# Tuning a nanobody against a calponin-homology domain

The target is the calponin-homology (CH) domain of DDB_G0272472, a protein from Dictyostelium discoideum. The binder is a 116-residue nanobody, numbered sequentially along its chain.

Target sequence: MKALDVLLQWLKDQTAGYEGVNIKDFTSSWYDGIAYLALVHRFKPSLIGDWKSFPKNDRVANYKLAFSLAEKHLGVTAFIDADDLAQLPSMERLSNITYLSEFFKVMK

Starting nanobody: QVQLVESGGGLVQPRGSLRLSCAASGFTFSSAITSWYRQAPGKEREMVSTIFPKDGSTNYSDSVKGRFTISRDNAKNTVYLHMNSLKPEDTAVYYCNAIDKRDSPWGQGTQVTVSS

Computed backbone of the complex, before any changes:
Amino acid sequence: MKALDVLLQWLKDQTAGYEGVNIKDFTSSWYDGIAYLALVHRFKPSLIGDWKSFPKNDRVANYKLAFSLAEKHLGVTAFIDADDLAQLPSMERLSNITYLSEFFKVMK
Amino acid sequence: QVQLVESGGGLVQPRGSLRLSCAASGFTFSSAITSWYRQAPGKEREMVSTIFPKDGSTNYSDSVKGRFTISRDNAKNTVYLHMNSLKPEDTAVYYCNAIDKRDSPWGQGTQVTVSS
């Protein structure tokens, strides 16, 4: 298995069962920020609480909250400010792969 | 920089009420995601409630839903946690945290003790 195939499969496995999350790639599946929240919840559910009832409809808030919790509790630092990321028309693939690989290192 | 100071904790009887306050310096709550967390002795810190800046939507842990209310007073630049129907299980140090451009550091928190 190629390294990126391993990472992608791991991300699918970690987010399995999270309503609203369906990981297919390293770009469009991450655009609304919900999948990052799912990784944080997988690590420590008490940081977010009940997944189903948690508000997830604000893309900027999703980035801000997920990036903050990941840094404080996983030591994983975001590569871009959440407000700046939200202004981009699409997710930058290599930057996101780098960020997600840090989750893999600390959560595996 | 950003500092948050929690207050309003104390000793209270079961079924009692308290109001916790979170006062900010170095930013305003109107644009921040603000959460209350709590940590009981020997337990991990857990989310209690969150208020979102845009639409003012709120979220609560299942253990406090219906009993606690988070609110924001922009004029006073303060976030509150209104706690009703308190139980011994609510005994913890309560912390507020705010996220805007920067995260607030964890403060000292405020102790809530519900007698049995």

The starting design uses both its loops and its framework. Phe52 in CDR2 rests against the target's Phe54, Pro55 and Ala61. Ile33 in CDR1 and Ile99 in CDR3 lie along the target helix bearing Ala61, Lys64, Leu65 and Ser68, and charged CDR3 residues add polar contacts. From the framework, Glu44 pairs with the target's Lys44, and Met47 forms a backbone hydrogen bond with the target's Ser46.

All structures and binding changes here come from computer prediction, with nothing measured in the lab. Each mutant is built on, and compared with, the best design so far, called the reference.

## The CDR2 tip and the CDR3 loop

The first mutation is Asp55 to Arg, in CDR2, where the aspartate only grazes the target's Asn57. This probably impairs binding severely. The mutant cannot be placed on the target with confidence. So faint a contact does not explain the result, though the aspartate may help shape its own loop.

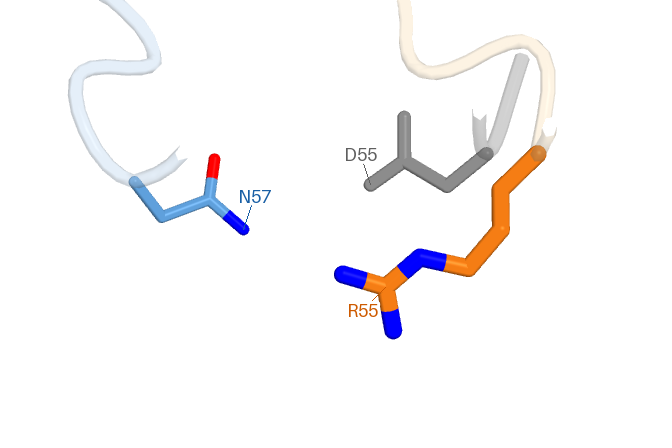
Asp55 to Arg near the target's Asn57, with the mutant laid onto the earlier pose, the old side chain in gray, the new one in orange and target residues in blue. Only one of the repeated predictions is pictured each time, with dashes for its possible hydrogen bonds; some don't hold up in repeat predictions, and the text doesn't count them.

In CDR3, Asp100 makes a salt bridge with the target's Lys64. With Asp100 to Leu, the predicted association seems to hold. Leucine finds no steady partner, but other contacts rearrange. The binder's Arg102 pairs with the target's Asp81, Ser104 replaces Asp103 in hydrogen bonding to the target's Ser68, and the backbone of Arg45 bonds to the target's Ser46. These gains may offset the lost bridge. The starting design remains the reference.

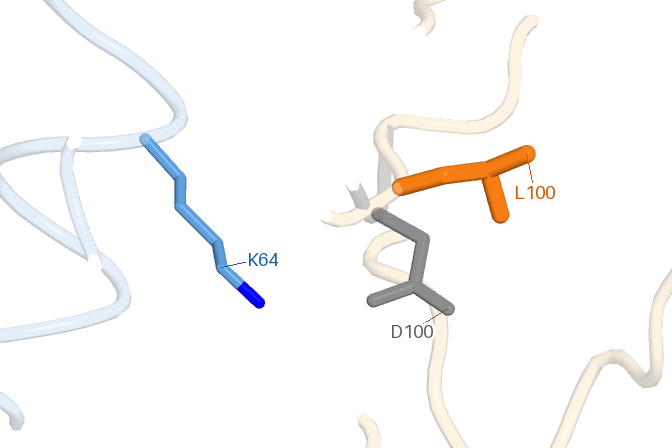
Asp100 to Leu, shown with the target's Lys64.

Next comes Ser104 to Asp, at a CDR3 position with no steady target contact in the reference. Computed for this mutant: tighter binding. Asp104 takes over the hydrogen bond to the target's Ser68 from Asp103, which also leaves the target's Lys72. The binder's Trp106 now rests against that lysine and Arg45 gains a backbone bond to the target's Ser46, while Ile33 loses touch with the target's Lys64. A carboxylate is a good acceptor for a serine hydroxyl, and this one may seat the loop better. The mutant becomes the reference.

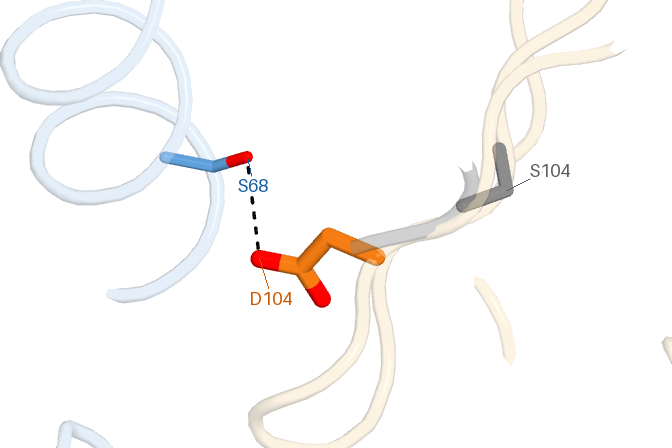
Ser104 to Asp, shown with the target's Ser68.

Back in CDR2, Lys54 brushes the target's Asp58. For Lys54 to Asp, predicted binding goes down. The nanobody adopts a different pose, in which Asp54 has no steady contact. Putting a negative charge near the target's aspartate plausibly disfavors the original arrangement, and the lysine stays.

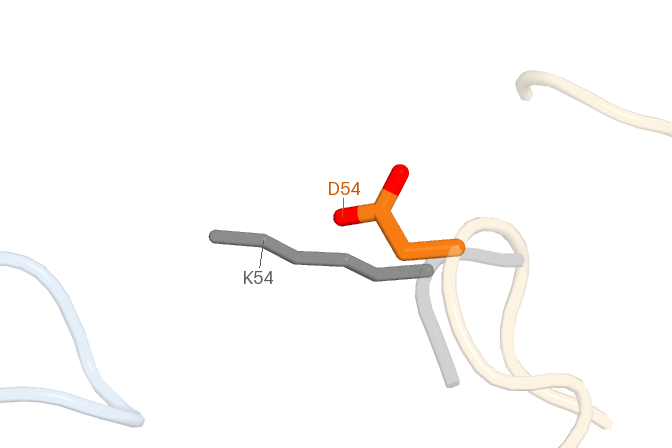
Lys54 to Asp, with the old binder laid onto the new pose and no target residue close enough to draw.

In the current reference, Asp100 holds the target's Lys64 through both a salt bridge and a backbone hydrogen bond. After Asp100 to Tyr, the predicted affinity is much lower. Tyrosine makes no steady contact, and a new bond from the binder's Asn59 to the backbone of the target's Ile48 evidently does not compensate. Since leucine was tolerated in the starting design, lost charge may be only part of the story. The ring may fit poorly, or the bridge may matter more once Asp104 is present.

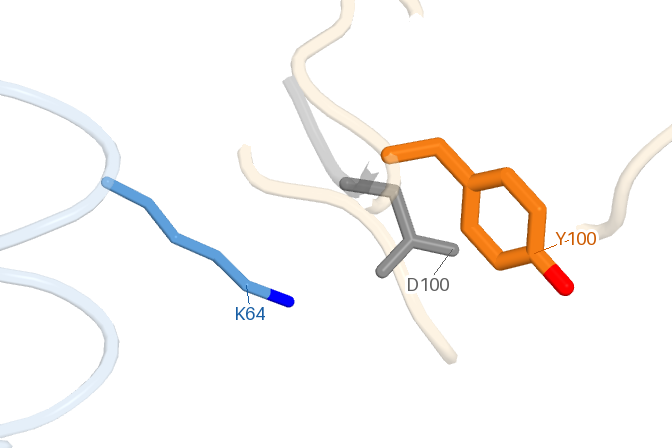
Asp100 to Tyr, shown with the target's Lys64.

Next door, Lys101 now makes only slight contact with the target's Asp83. Lys101 to His probably weakens binding. The shorter, mostly neutral histidine has no steady partner, and the salt bridge from the binder's Asp100 to the target's Lys64 disappears too. The lysine may help position its neighbor while balancing the nearby negative charges.

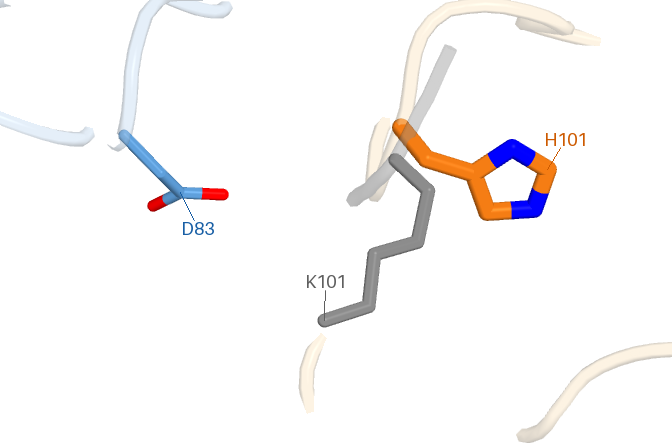
Lys101 to His, shown with the target's Asp83.

## Around the target's Phe54, Pro55 and Ser68

The binder's Phe52 sits against the target's Phe54, Pro55 and Ala61. With Phe52 to Gly, the modelled association seems to deteriorate sharply. No reliable pose emerges. Glycine removes the whole side chain from a hydrophobic patch, which suggests that the ring is an anchor.

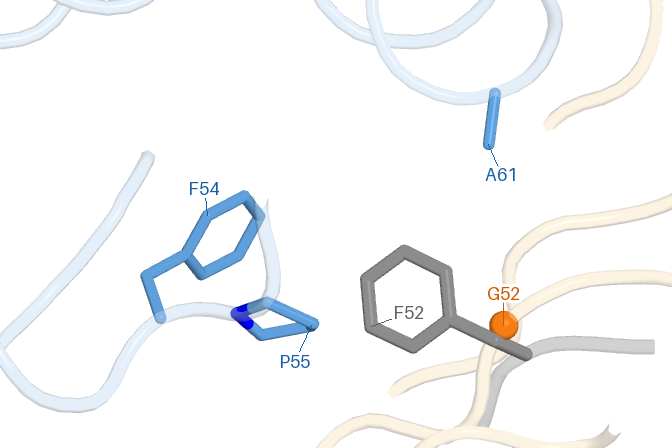
Phe52 to Gly, shown with the target's Phe54, Pro55 and Ala61.

Asp104 to Glu lengthens the side chain that hydrogen bonds to the target's Ser68. The computed result is weaker binding. Glutamate loses that bond and only skims the target's Lys72. The binder's Arg45 also loses its backbone bond to the target's Ser46, although Asn59 gains one to the target's Ile48 backbone. The charge is unchanged, so reach and geometry appear to matter here.

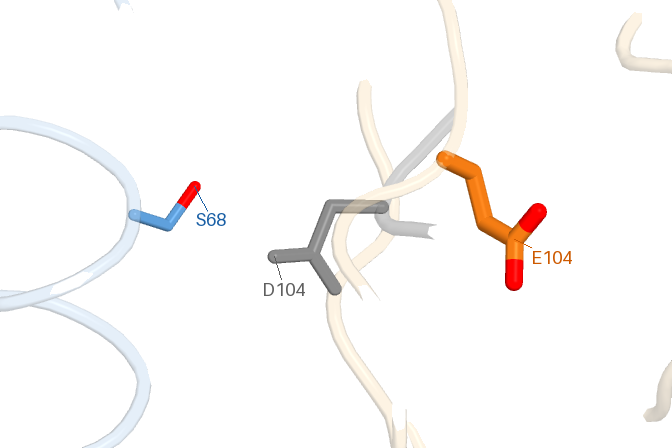
Asp104 to Glu, shown with the target's Ser68.

Phe52 to Val puts a small, branched hydrophobe in place of the ring that meets the target's Phe54, Pro55 and Ala61. Predicted binding goes down steeply. As with glycine, the binder has no dependable placement. Being hydrophobic is apparently not enough, and the patch seems to need the reach and broad face of phenylalanine.

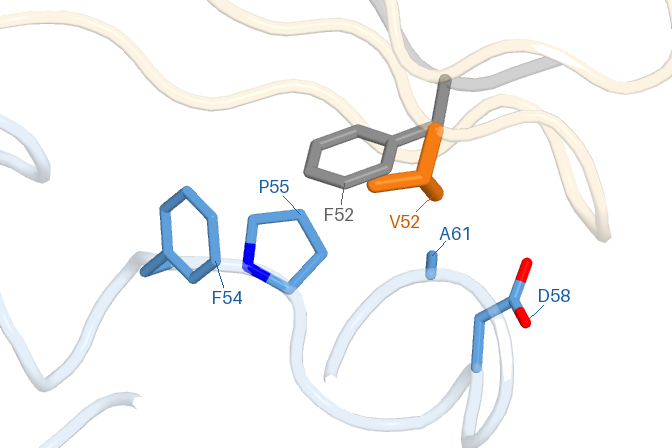
Phe52 to Val, shown with the target's Phe54, Pro55, Asp58 and Ala61.

Ser57 in CDR2 lightly touches the target's Pro55. After Ser57 to Tyr, the expected affinity is far lower. The tyrosine does lie against the proline, but the pose shifts. The binder's Phe52 leaves the target's Phe54, Met47 leaves the target's Leu47, and Asp100 loses its backbone bond to the target's Lys64. The binder's Tyr37 gains a bond to the backbone of that leucine, yet the added bulk seems to displace more than it contributes.

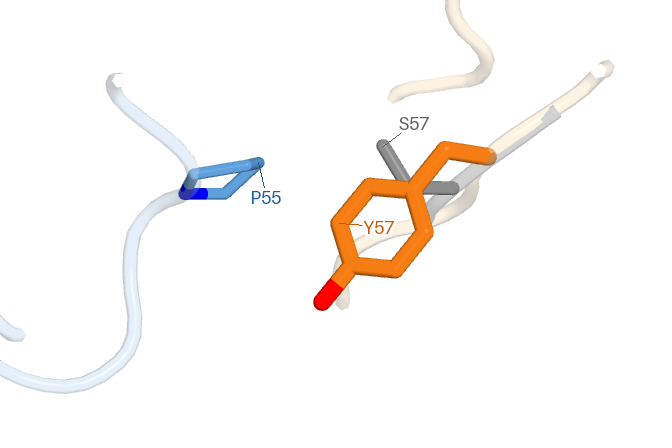
Ser57 to Tyr, shown with the target's Pro55.

In CDR1, Ile33 leans on the target's Ala61. Ile33 to Gln probably impairs binding. The glutamine hydrogen bonds to the target's Ser68, but does so in a different pose. A flexible polar side chain likely suits the spot beside the alanine less well than a compact hydrophobic one.

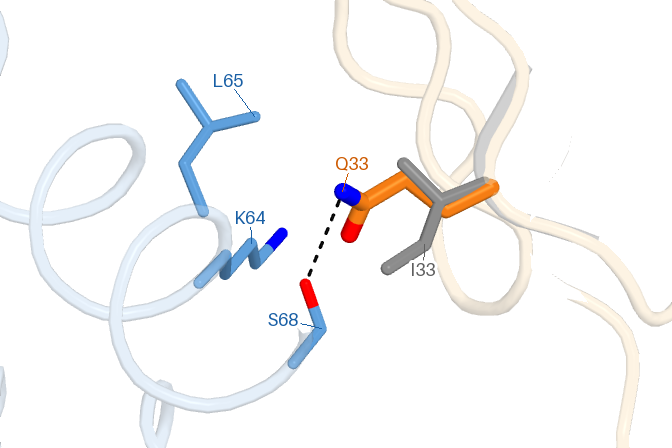
Ile33 to Gln, with the old binder laid onto the new pose and the target's Lys64, Leu65 and Ser68 drawn.

Asp104 to Leu replaces the partner of the target's Ser68 with a nonpolar side chain of similar shape. The modelled association seems to deteriorate. Leucine has no steady contact, and features of the starting design return: the binder's Asp103 meets the target's Ser68 and Lys72, and Ile33 touches the target's Lys64. Taken with serine and glutamate, this suggests that position 104 needs both the carboxylate and the short reach of aspartate.

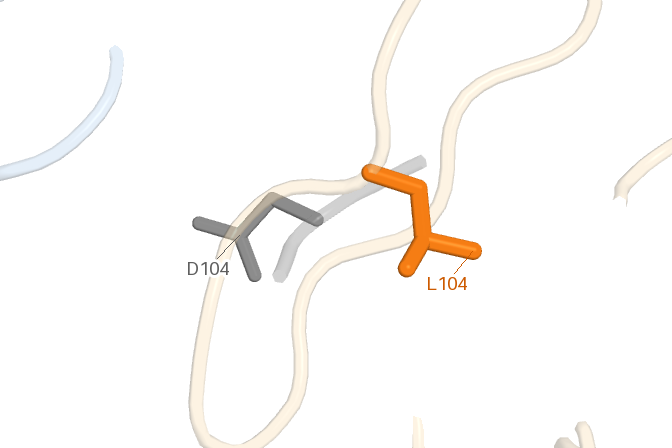
Asp104 to Leu, with the old binder laid onto the new pose and no target residue close enough to draw.

## CDR2 and the neighboring CDR1

Asn59, in CDR2, lies against the target's Phe54 and Pro55. Computed for Asn59 to Tyr: tighter binding. Tyrosine keeps those contacts and extends across the target's Gly49, Asp50 and Ser53, hydrogen bonding to Asp50, including its backbone. The framework also settles in, with Tyr37 bonding to the target's Leu47 backbone and Met47 touching the target's Ile48 and Phe54. A ring with a polar tip seems well matched to this partly hydrophobic, partly polar surface. This mutant, which retains Asp104, becomes the reference.

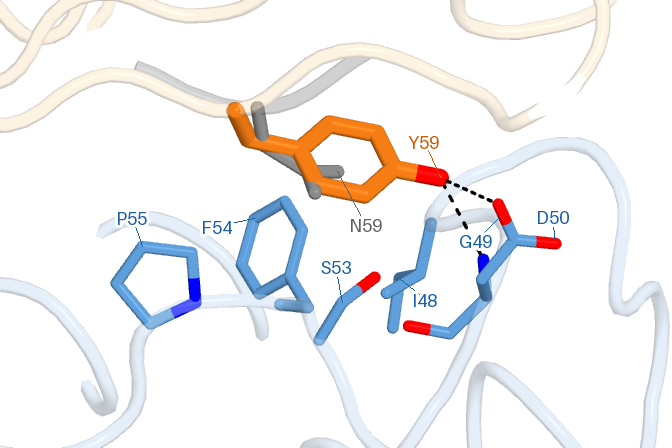
Asn59 to Tyr, shown with the target's Ile48, Gly49, Asp50, Ser53, Phe54 and Pro55.

Lys54 to Asp is now tried on this reference, where the lysine grazes the target's Asp58 and Val60. Predicted binding goes down, by a wide margin. No convincing pose is found. The charge reversal has fared poorly in both backgrounds, consistent with repulsion from the target's Asp58.

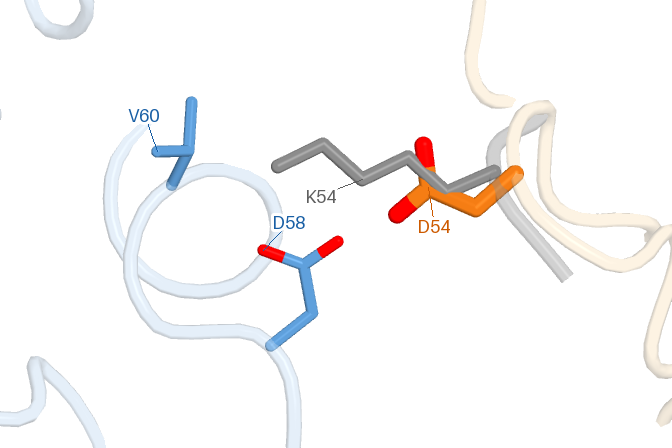
Lys54 to Asp, with the mutant laid onto the earlier pose and the target's Asp58 and Val60 drawn.

Ser57 still makes only glancing contact with the target's Pro55. After Ser57 to Asp, the computed affinity is much lower. The aspartate just reaches the target's Asn57, and the pose shifts. The binder's Glu44 loses a hydrogen bond to the target's Ser46, and Asp100 moves away from the target's Asp83 but loses its salt bridge with the target's Lys64. As with tyrosine, a change here appears to unsettle distant parts of the interface.

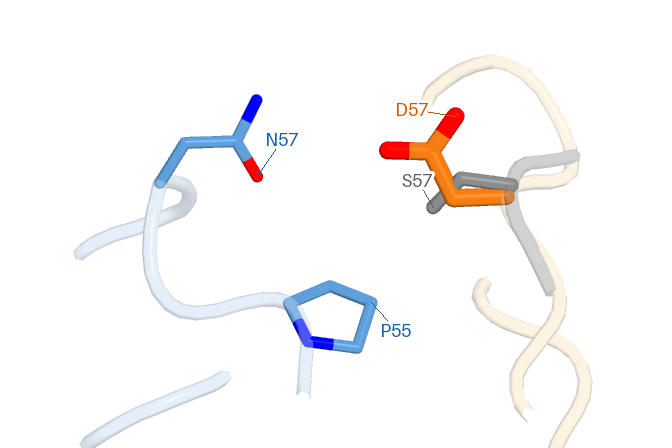
Ser57 to Asp, shown with the target's Pro55 and Asn57.

In CDR1, Ser31 lies at the edge of contact with the target's Lys64. Ser31 to Arg probably makes no real difference to binding. Arginine touches the same lysine just as faintly, and presumably has room to point toward solvent. The reference keeps its serine.

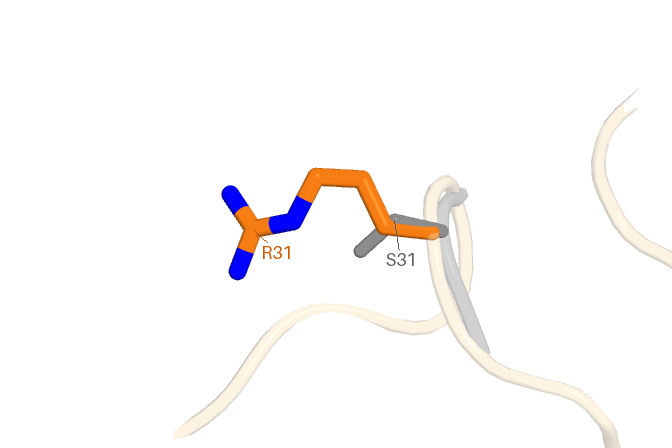
Ser31 to Arg, with no target residue close enough to draw.

Ile33 to Met puts a longer hydrophobe where the isoleucine meets the target's Ala61. The predicted association seems to deteriorate markedly. Methionine keeps that contact and reaches the target's Leu65, but the binder's Asp100 loses its salt bridge with the target's Lys64 and draws away from the target's Asp83. Glutamine and methionine are both longer and more flexible than isoleucine, so a compact, branched shape may be what this site needs.

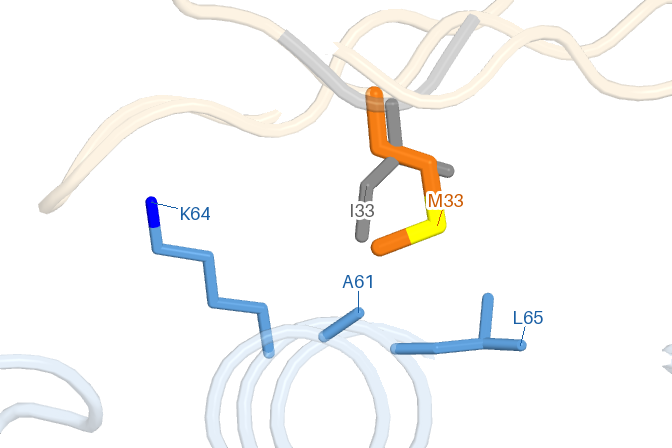
Ile33 to Met, shown with the target's Ala61, Lys64 and Leu65.

Ser57 to Lys places a long, positive side chain where serine skims the target's Pro55. The calculation gives far weaker binding. The mutant has no trustworthy pose. Aromatic, acidic and basic replacements all fare badly, which points to limited room or a role for serine in shaping the loop, though its slight contact cannot settle which.

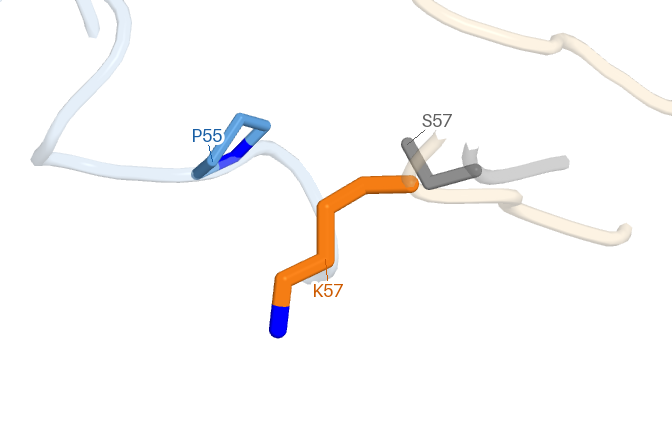
Ser57 to Lys, shown with the target's Pro55.

## What this target wants

The best design overall carries Ser104 to Asp and Asn59 to Tyr. It is predicted to bind far better than the start, with a confidently modelled interface.

Final nanobody: QVQLVESGGGLVQPRGSLRLSCAASGFTFSSAITSWYRQAPGKEREMVSTIFPKDGSTYYSDSVKGRFTISRDNAKNTVYLHMNSLKPEDTAVYYCNAIDKRDDPWGQGTQVTVSS

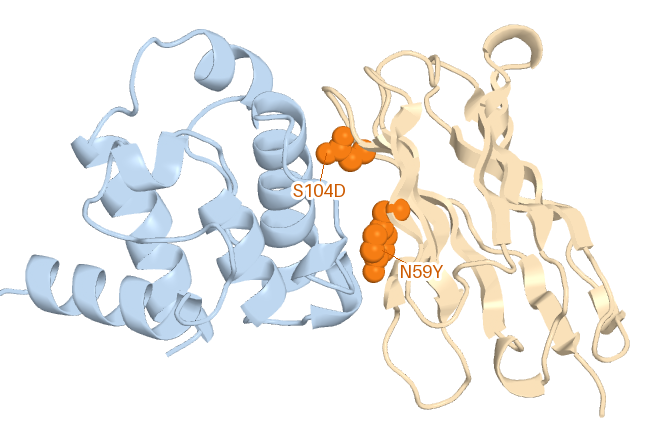
The whole final complex, with the target in pale blue, the binder in pale orange and the side chains that differ from the start as orange spheres.

The predictions favor aromatic side chains around the target's Phe54 and Pro55: phenylalanine at binder position 52, and tyrosine at 59, where it can also hydrogen bond to the target's Asp50. Along the target helix, they favor a compact isoleucine at 33 and an aspartate at 104 to meet the target's Ser68. Asp100 pairs with the target's Lys64, with apparent support from Lys101, although leucine at 100 was tolerated in the starting design.

The binder's Ile99 also lies along that helix, and its framework residues Tyr37, Glu44, Arg45 and Met47 hold the target stretch from Lys44 to Ile48. None of these was mutated, so their preferences remain open. The same goes for the binder's Asp62, which contacts the target's Asp50 despite their like charges.

The predictions argue against shrinking the binder's Phe52, lengthening Ile33 or Asp104, making position 104 nonpolar, or putting tyrosine at 100. They also favor keeping the binder's Lys54, Asp55 and Ser57, avoiding charge reversals at the first two and bulk or charge at the last. Those residues hardly touch the target, yet every substitution tried there lowers predicted binding.